# Tuning a helical minibinder against ribosome-recycling factor

The most distinctive residue at this site is a target leucine, a greasy side chain on a helix face crowded with aspartates and glutamates. It belongs to ribosome-recycling factor, which helps split ribosomes after translation.

Target sequence: MIDDILLEAEDKMDKAVEVARDELGAIRTGRANAALFQKILVDYYGAPTPLQQLAGITIPEARVILINPYDRGAASEIEKALRASDLGVNPSDDGNVIRIVLPQLTEERRREYVKLAKGKGEDARVSVRAVRRKAKDELDRIVRDGEAGEDEVARAEKELELATKSHVDAIDDLLSHKERELLEV

Starting binder, 93 residues: SPGSPRGRRARLLALFKLARQLEKLEKEIAELEAEEKVYDKHIEKYKKKLKKKGREPSEKEKKAEKIEKKAFKKQIKEKEEKMEGIREKMAAL

Every structure and binding effect described here is predicted by computation, not measured.

That leucine is target Leu7, and binder Arg9, Leu12, Leu13 and Phe16 gather around it from helix 1. Binder Arg6, Arg9 and Arg20 pair with target acids, while binder His42 and Glu61 reach a second patch at target Pro48 and Tyr45. All mutations are in the binder, and each round is compared with the parent, meaning the best design so far.

## 1. Arg6→Ser and His42→Trp

From what the model says, Arg6→Ser with His42→Trp likely diminishes binding. Serine gives up the arginine's salt bridge to target Glu159 and only grazes that residue. Farther along helix 1, tryptophan extends the histidine's contact with target Pro48 to Gly46 and Ala47. The added surface may not repay the lost charge pair, but the two effects can't be separated.

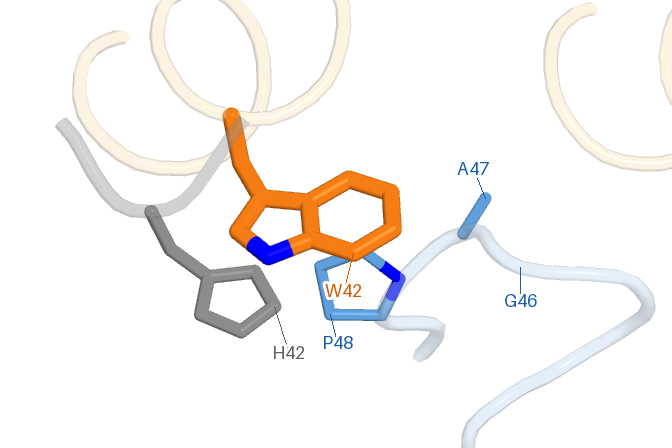
His42→Trp, with the old side chain gray, the new one orange, and target Gly46, Ala47 and Pro48 blue. Throughout, dashed lines are the polar contacts of just the one model drawn; only those that persist from model to model count as bonds in the text.

## 2. Tyr46→Leu

The mutation here is Tyr46→Leu, and predicted binding worsens sharply. Binder Tyr46, on helix 1, has no consistent target contact, yet the model cannot place the leucine variant reliably. The contacts don't explain this one.

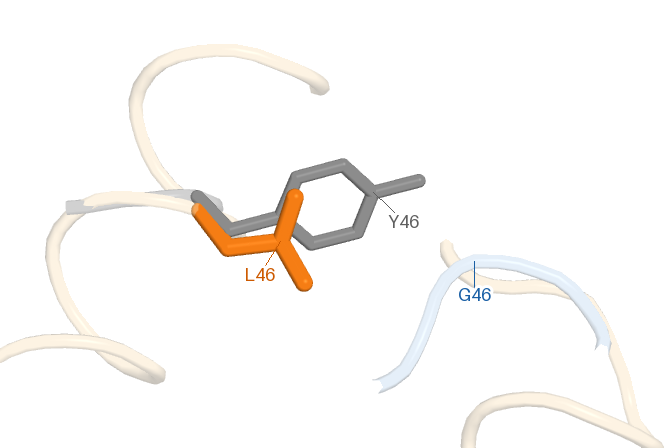
Tyr46→Leu near target Gly46, with the variant overlaid on the parent's pose.

## 3. Lys17→His and Glu61→Leu

The way I read the prediction, Lys17→His with Glu61→Leu is a large loss for binding. In the parent, Lys17 lies against target Asp14, and Glu61 on helix 2 meets target Tyr45. The variant has no dependable binding mode. Swapping lysine for mostly neutral histidine beside an acid could hurt, though either mutation may be responsible.

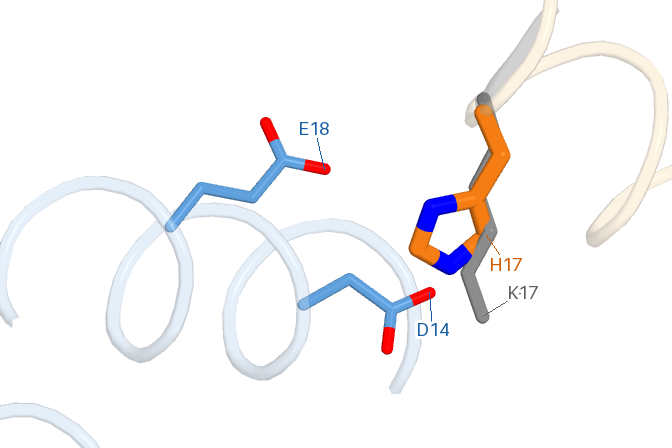
Lys17→His overlaid on the parent's pose, beside target Asp14 and Glu18.

## 4. Glu35→Arg and Glu61→Asp

Glu35→Arg and Glu61→Asp in the binder: predicted to be on par with the parent. Position 35 on helix 1 goes from no steady contact to brushing target Gln52, while the shorter Asp61 lets go of target Tyr45. That suggests the Glu61 contact is dispensable here. Neither mutation is kept.

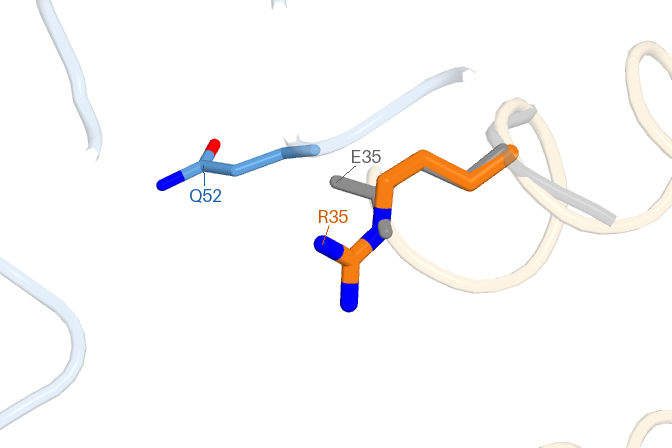
Glu35→Arg near target Gln52, with the parent overlaid on the new pose.

## 5. Arg20→Asp

With Arg20→Asp included, the binder is expected to underperform the parent badly. Arg20, on helix 1, forms salt bridges with target Asp11 and Glu18, despite lying against the positive target Lys15. The aspartate variant finds no convincing pose, probably because it puts a short, negative side chain where a long, positive one joined those acids.

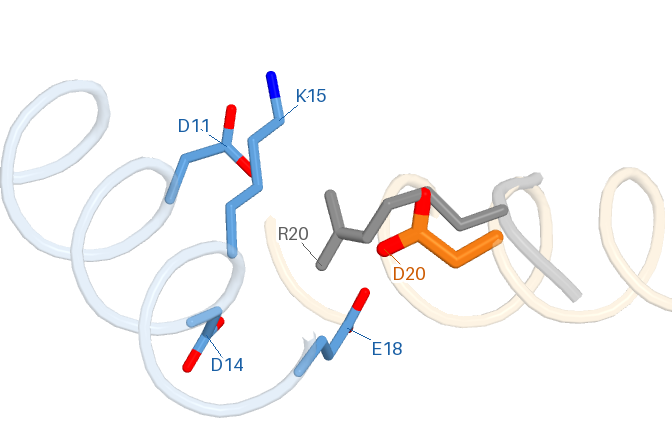
Arg20→Asp overlaid on the parent's pose, among target Asp11, Asp14, Lys15 and Glu18.

## 6. Arg9→Asn and Glu68→Tyr

According to the model, Arg9→Asn with Glu68→Tyr likely weakens binding a great deal. Binder Arg9 pairs with target Asp3 and Glu159 and rests on target Leu6 and Leu7, whereas Glu68 on helix 2 only skims target Gln53. The variant's placement is uncertain. Asparagine lacks arginine's reach and charge, but a bulky tyrosine at 68 could also be the trouble.

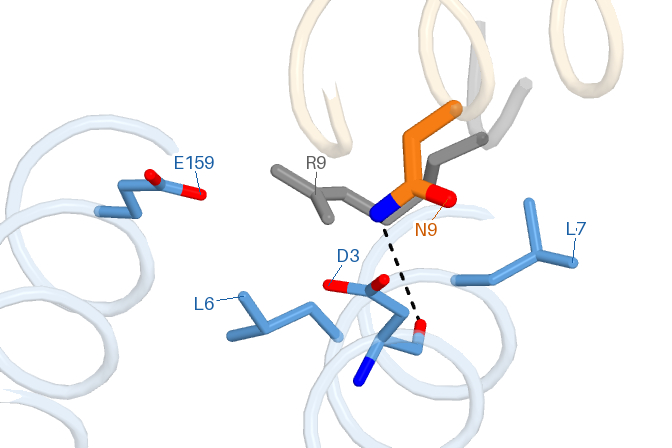
Arg9→Asn with target Asp3, Leu6, Leu7 and Glu159.

## 7. Arg6→Asn and Phe16→Tyr

For Arg6→Asn together with Phe16→Tyr, the computed consequence is much worse binding. In the parent, Arg6 pairs with target Glu159 and Phe16 covers target Leu7 and Asp11. No trustworthy complex emerges for the variant. Lost charge and a poorly accommodated hydroxyl are both plausible causes.

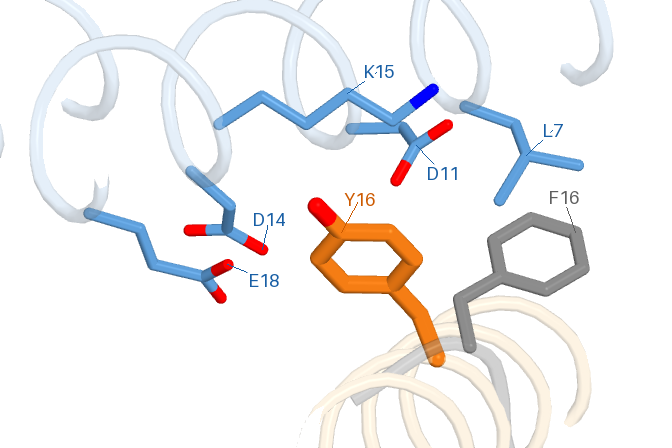
Phe16→Tyr overlaid on the parent's pose, near target Leu7, Asp11 and Lys15.

## 8. His42→Ser

As I see it, His42→Ser is a non-event for predicted binding. The histidine leans on target Pro48, and serine touches neighbouring Ala47 instead. This part of helix 1 apparently doesn't need a ring. The parent keeps His42.

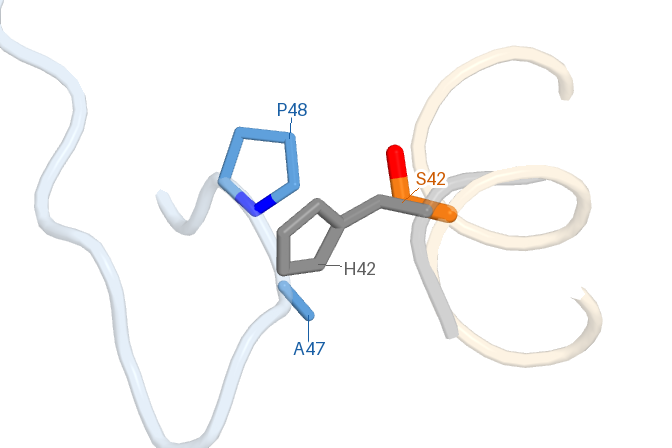
His42→Ser by target Ala47 and Pro48, with the parent overlaid on the new pose.

## 9. Leu13→Lys and Glu61→Lys

Leu13→Lys plus Glu61→Lys: modelled as a far poorer binder than the parent. Binder Leu13 nestles among target Leu7, Glu10 and Asp11, and binder Glu61 meets target Tyr45. With both lysines, the model settles on no clear arrangement. Lysine might seem suited to those acids, but it may cover Leu7 poorly, and the charge reversal at 61 confounds the comparison.

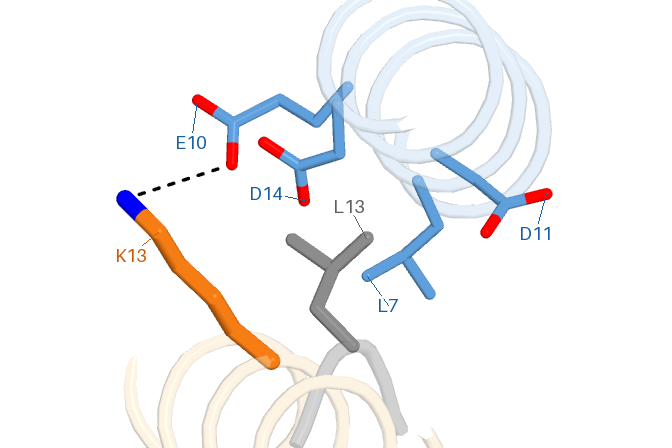
Leu13→Lys with target Leu7, Glu10, Asp11 and Asp14.

## 10. Tyr46→Leu and Glu68→Val

As long as Tyr46→Leu and Glu68→Val are both included, the binder is predicted to outbind the parent by a wide margin. Leu46 sits against target Gly46 and Ala47, where tyrosine had no lasting contact. Val68 trades glutamate's glancing touch on target Gln53 for packing against target Tyr44 and Thr49. Helix 2 also gains hydrogen bonds: a backbone one between binder Phe72 and target Gln53, and others from binder Gln75 to target Gln53 and the Gln52 backbone.

Leu46 alone fares badly in round 2, so Val68 makes the difference in that background, perhaps because a compact nonpolar group lets helix 2 settle in. Whether valine would work without Leu46 is untested. The double mutant becomes the parent.

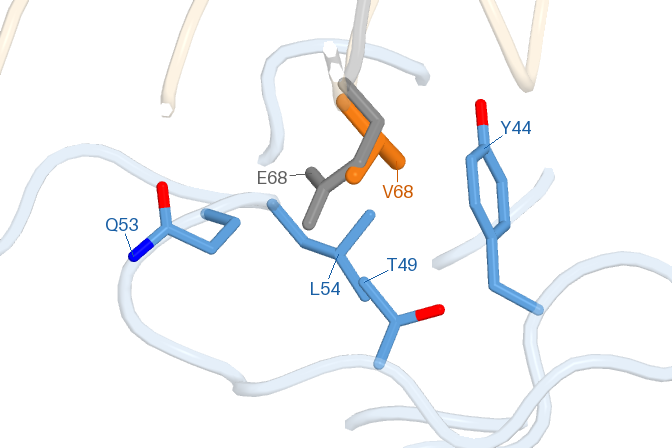
Glu68→Val among target Tyr44, Thr49, Gln53 and Leu54, with the old binder overlaid on the new pose.

## 11. Arg9→His

Going by the model, Arg9→His likely has little effect on binding. Histidine stays against target Leu6 and Leu7 but drops the salt bridges to target Asp3 and Glu159, and binder Pro5 also leaves Asp3. In this parent, covering the leucines may matter more than pairing those charges. Arg9 stays.

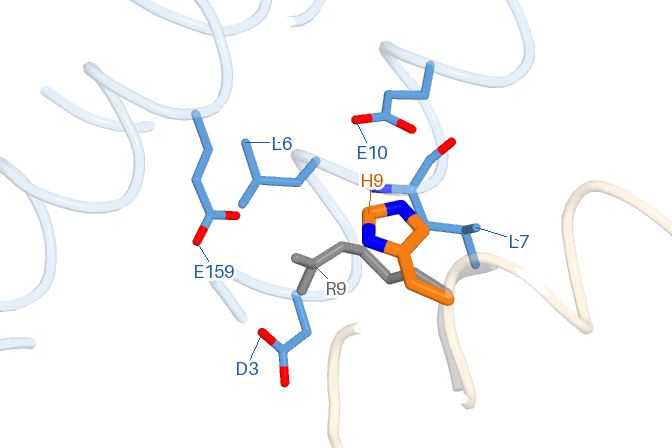
Arg9→His with target Asp3, Leu6, Leu7 and Glu159.

## 12. Lys60→Arg and Phe72→Tyr

This round concerns Lys60→Arg with Phe72→Tyr, and predicted binding holds. Both are conservative changes on helix 2. Arginine lies against target Tyr45 as lysine does. Tyrosine keeps the packing on target Gln53 but loses the backbone hydrogen bond and the contact with target Pro50, apparently at little net cost. Neither is carried forward.

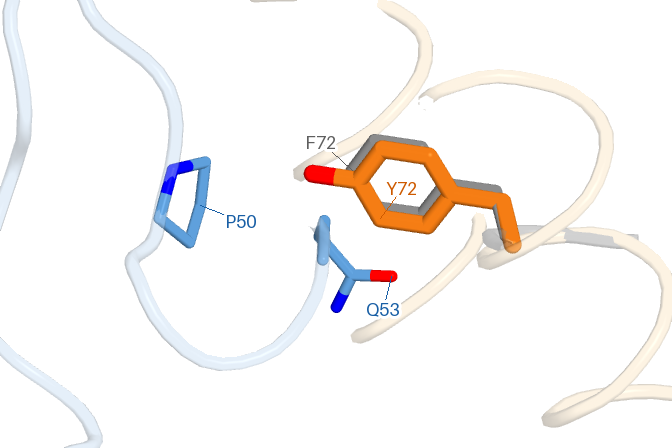
Phe72→Tyr beside target Pro50 and Gln53.

## 13. Val68→Leu

My reading of the model is that Val68→Leu is a loss for binding. Leucine still meets target Thr49, but exchanges target Tyr44 for Gln53. Both side chains are hydrophobic, so shape is the likely issue: short, beta-branched valine seems to fit against Tyr44 in a way the longer leucine doesn't.

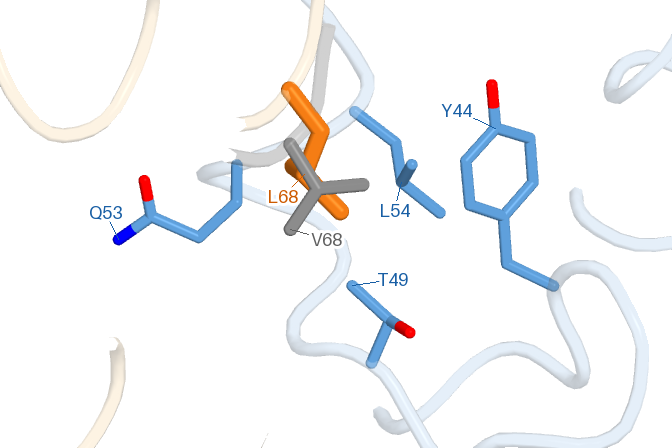
Val68→Leu with target Tyr44, Thr49, Gln53 and Leu54.

## 14. Gln75→His

Gln75→His on helix 2: predicted to be a better binder than the parent. Glutamine hydrogen-bonds to target Gln53 and the backbone of target Gln52. Histidine gives up the backbone bond, keeps the one to Gln53 and adds packing against that residue. A flat, less flexible ring that both bonds and packs may be worth more than the lost bond. His75 joins the parent.

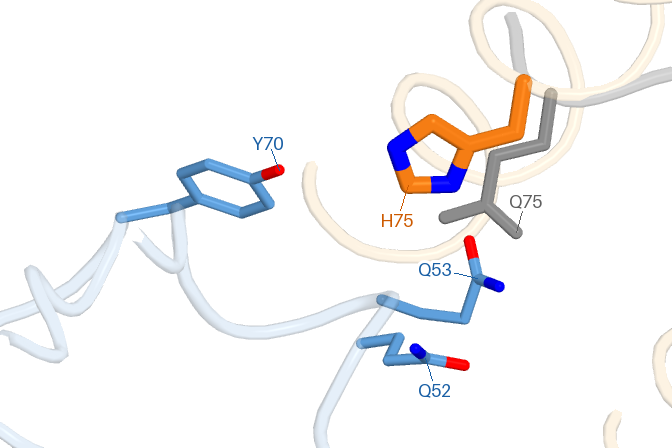
Gln75→His near target Gln52, Gln53 and Tyr70.

## 15. Leu13→Tyr and Arg20→His

With Leu13→Tyr and Arg20→His in place, the binder is expected to underperform the parent. Tyr13 hydrogen-bonds to target Asp14 but abandons target Leu7 and Asp11. His20 offers a hydrogen bond to target Glu18 in place of arginine's salt bridges to Asp11 and Glu18. Binder Phe16 also loses target Asp11, and binder Lys24 its pairing with target Asp22. Helix 1 seems to loosen, though neither mutation can be blamed alone.

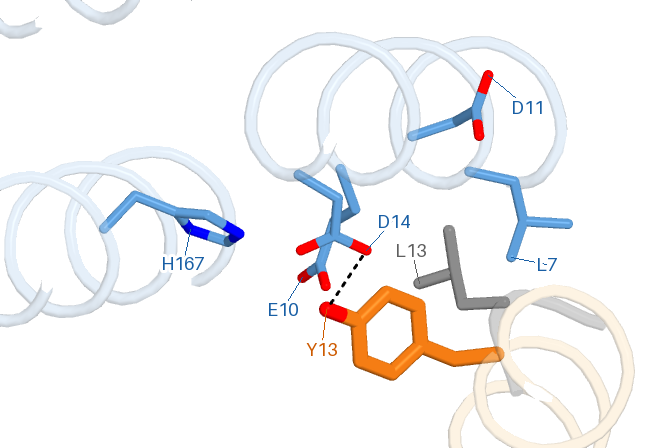
Leu13→Tyr with target Leu7, Glu10, Asp11 and Asp14.

## 16. Phe72→Val

The model says Phe72→Val likely diminishes binding. Valine retains the packing and backbone hydrogen bond at target Gln53 but no longer reaches target Pro50. Elsewhere, binder Tyr39 and Lys24 lose target Thr49 and Asp22 respectively, while binder Ile67 picks up target Asp71. The tyrosine variant in round 12 also loses Pro50 and holds level, so I suspect aromatic bulk matters more than that particular contact.

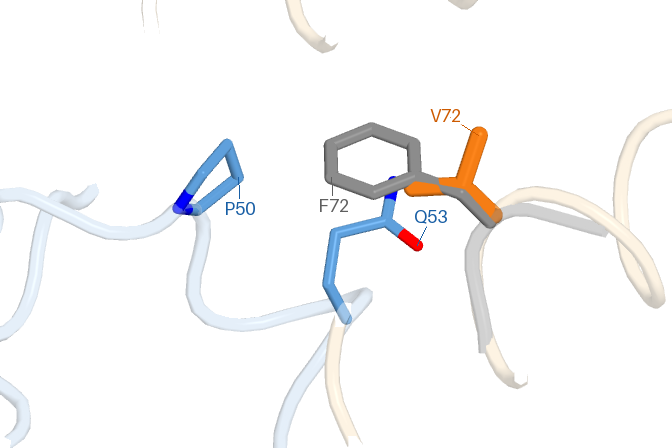
Phe72→Val beside target Pro50 and Gln53.

## 17. Ala71→Gln

Here it is Ala71→Gln under test, and computed binding holds. Like alanine, glutamine on helix 2 contacts target Gln53 and Tyr70, and it adds a hydrogen bond to Tyr70. That bond may only repay the cost of desolvating and ordering a flexible side chain. Ala71 stays.

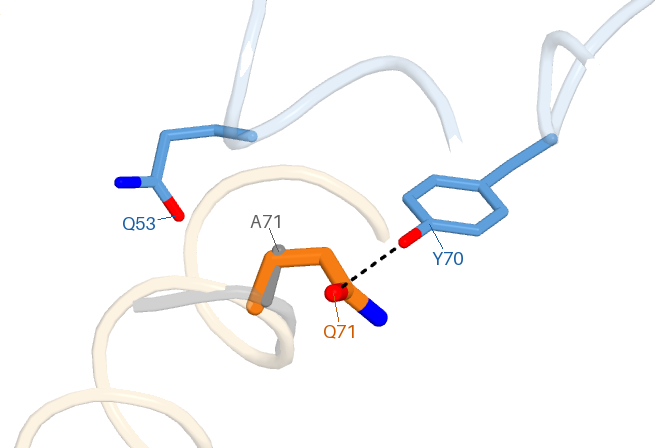
Ala71→Gln with target Gln53 and Tyr70.

## 18. Leu13→Arg

Carrying Leu13→Arg, the binder is predicted to track the parent closely. Arginine keeps contact with target Leu7 and forms salt bridges with target Glu10 and Asp14. However, it leaves target Asp11, and binder Pro5 and Lys24 lose target Asp3 and Asp22. The gains and losses plausibly cancel, and Leu13 stays. Positive charge is tolerated here in this parent, which cautions against blaming round 9 on the charge at 13 alone.

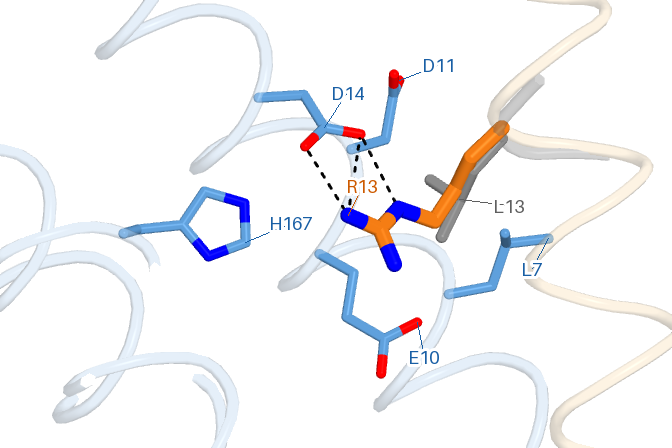
Leu13→Arg with target Leu7, Glu10, Asp11 and Asp14.

## What this target wants from a binder

The best design carries Tyr46→Leu, Glu68→Val and Gln75→His. It is predicted to bind far better than the start, with a confidently modelled interface.

Final sequence: SPGSPRGRRARLLALFKLARQLEKLEKEIAELEAEEKVYDKHIEKLKKKLKKKGREPSEKEKKAEKIVKKAFKKHIKEKEEKMEGIREKMAAL

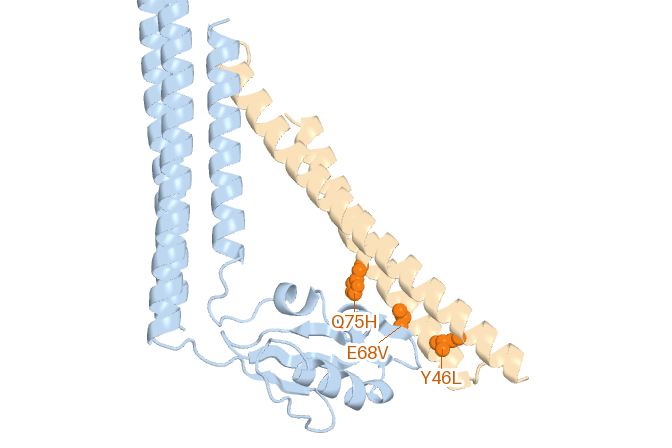
The final complex, with the target pale blue, the binder pale orange and side chains that differ from the start as orange spheres.

Along the target's acidic helix, the predictions favor nonpolar cover for Leu7, supplied by binder positions 9, 12, 13 and 16, and a long positive side chain at binder position 20 to reach target Asp11 and Glu18. Histidine at 9 and arginine at 13 are each tolerated, and both preserve contact with Leu7.

At the second patch, they favor compact Val68 against target Tyr44 and Thr49, accompanied by binder Leu46 over target Gly46 and Ala47. Around target Gln53, they prefer an aromatic ring at binder position 72 and histidine at 75. The binder's positions 42 and 71 look more forgiving.

The modelled results argue against aspartate at 20, leucine at 68, valine at 72, and Leu46 while Glu68 remains. They also give no reason to chase polar contacts for their own sake, since a new hydrogen bond at 71 and new salt bridges at 13 each leave predicted binding about where it was.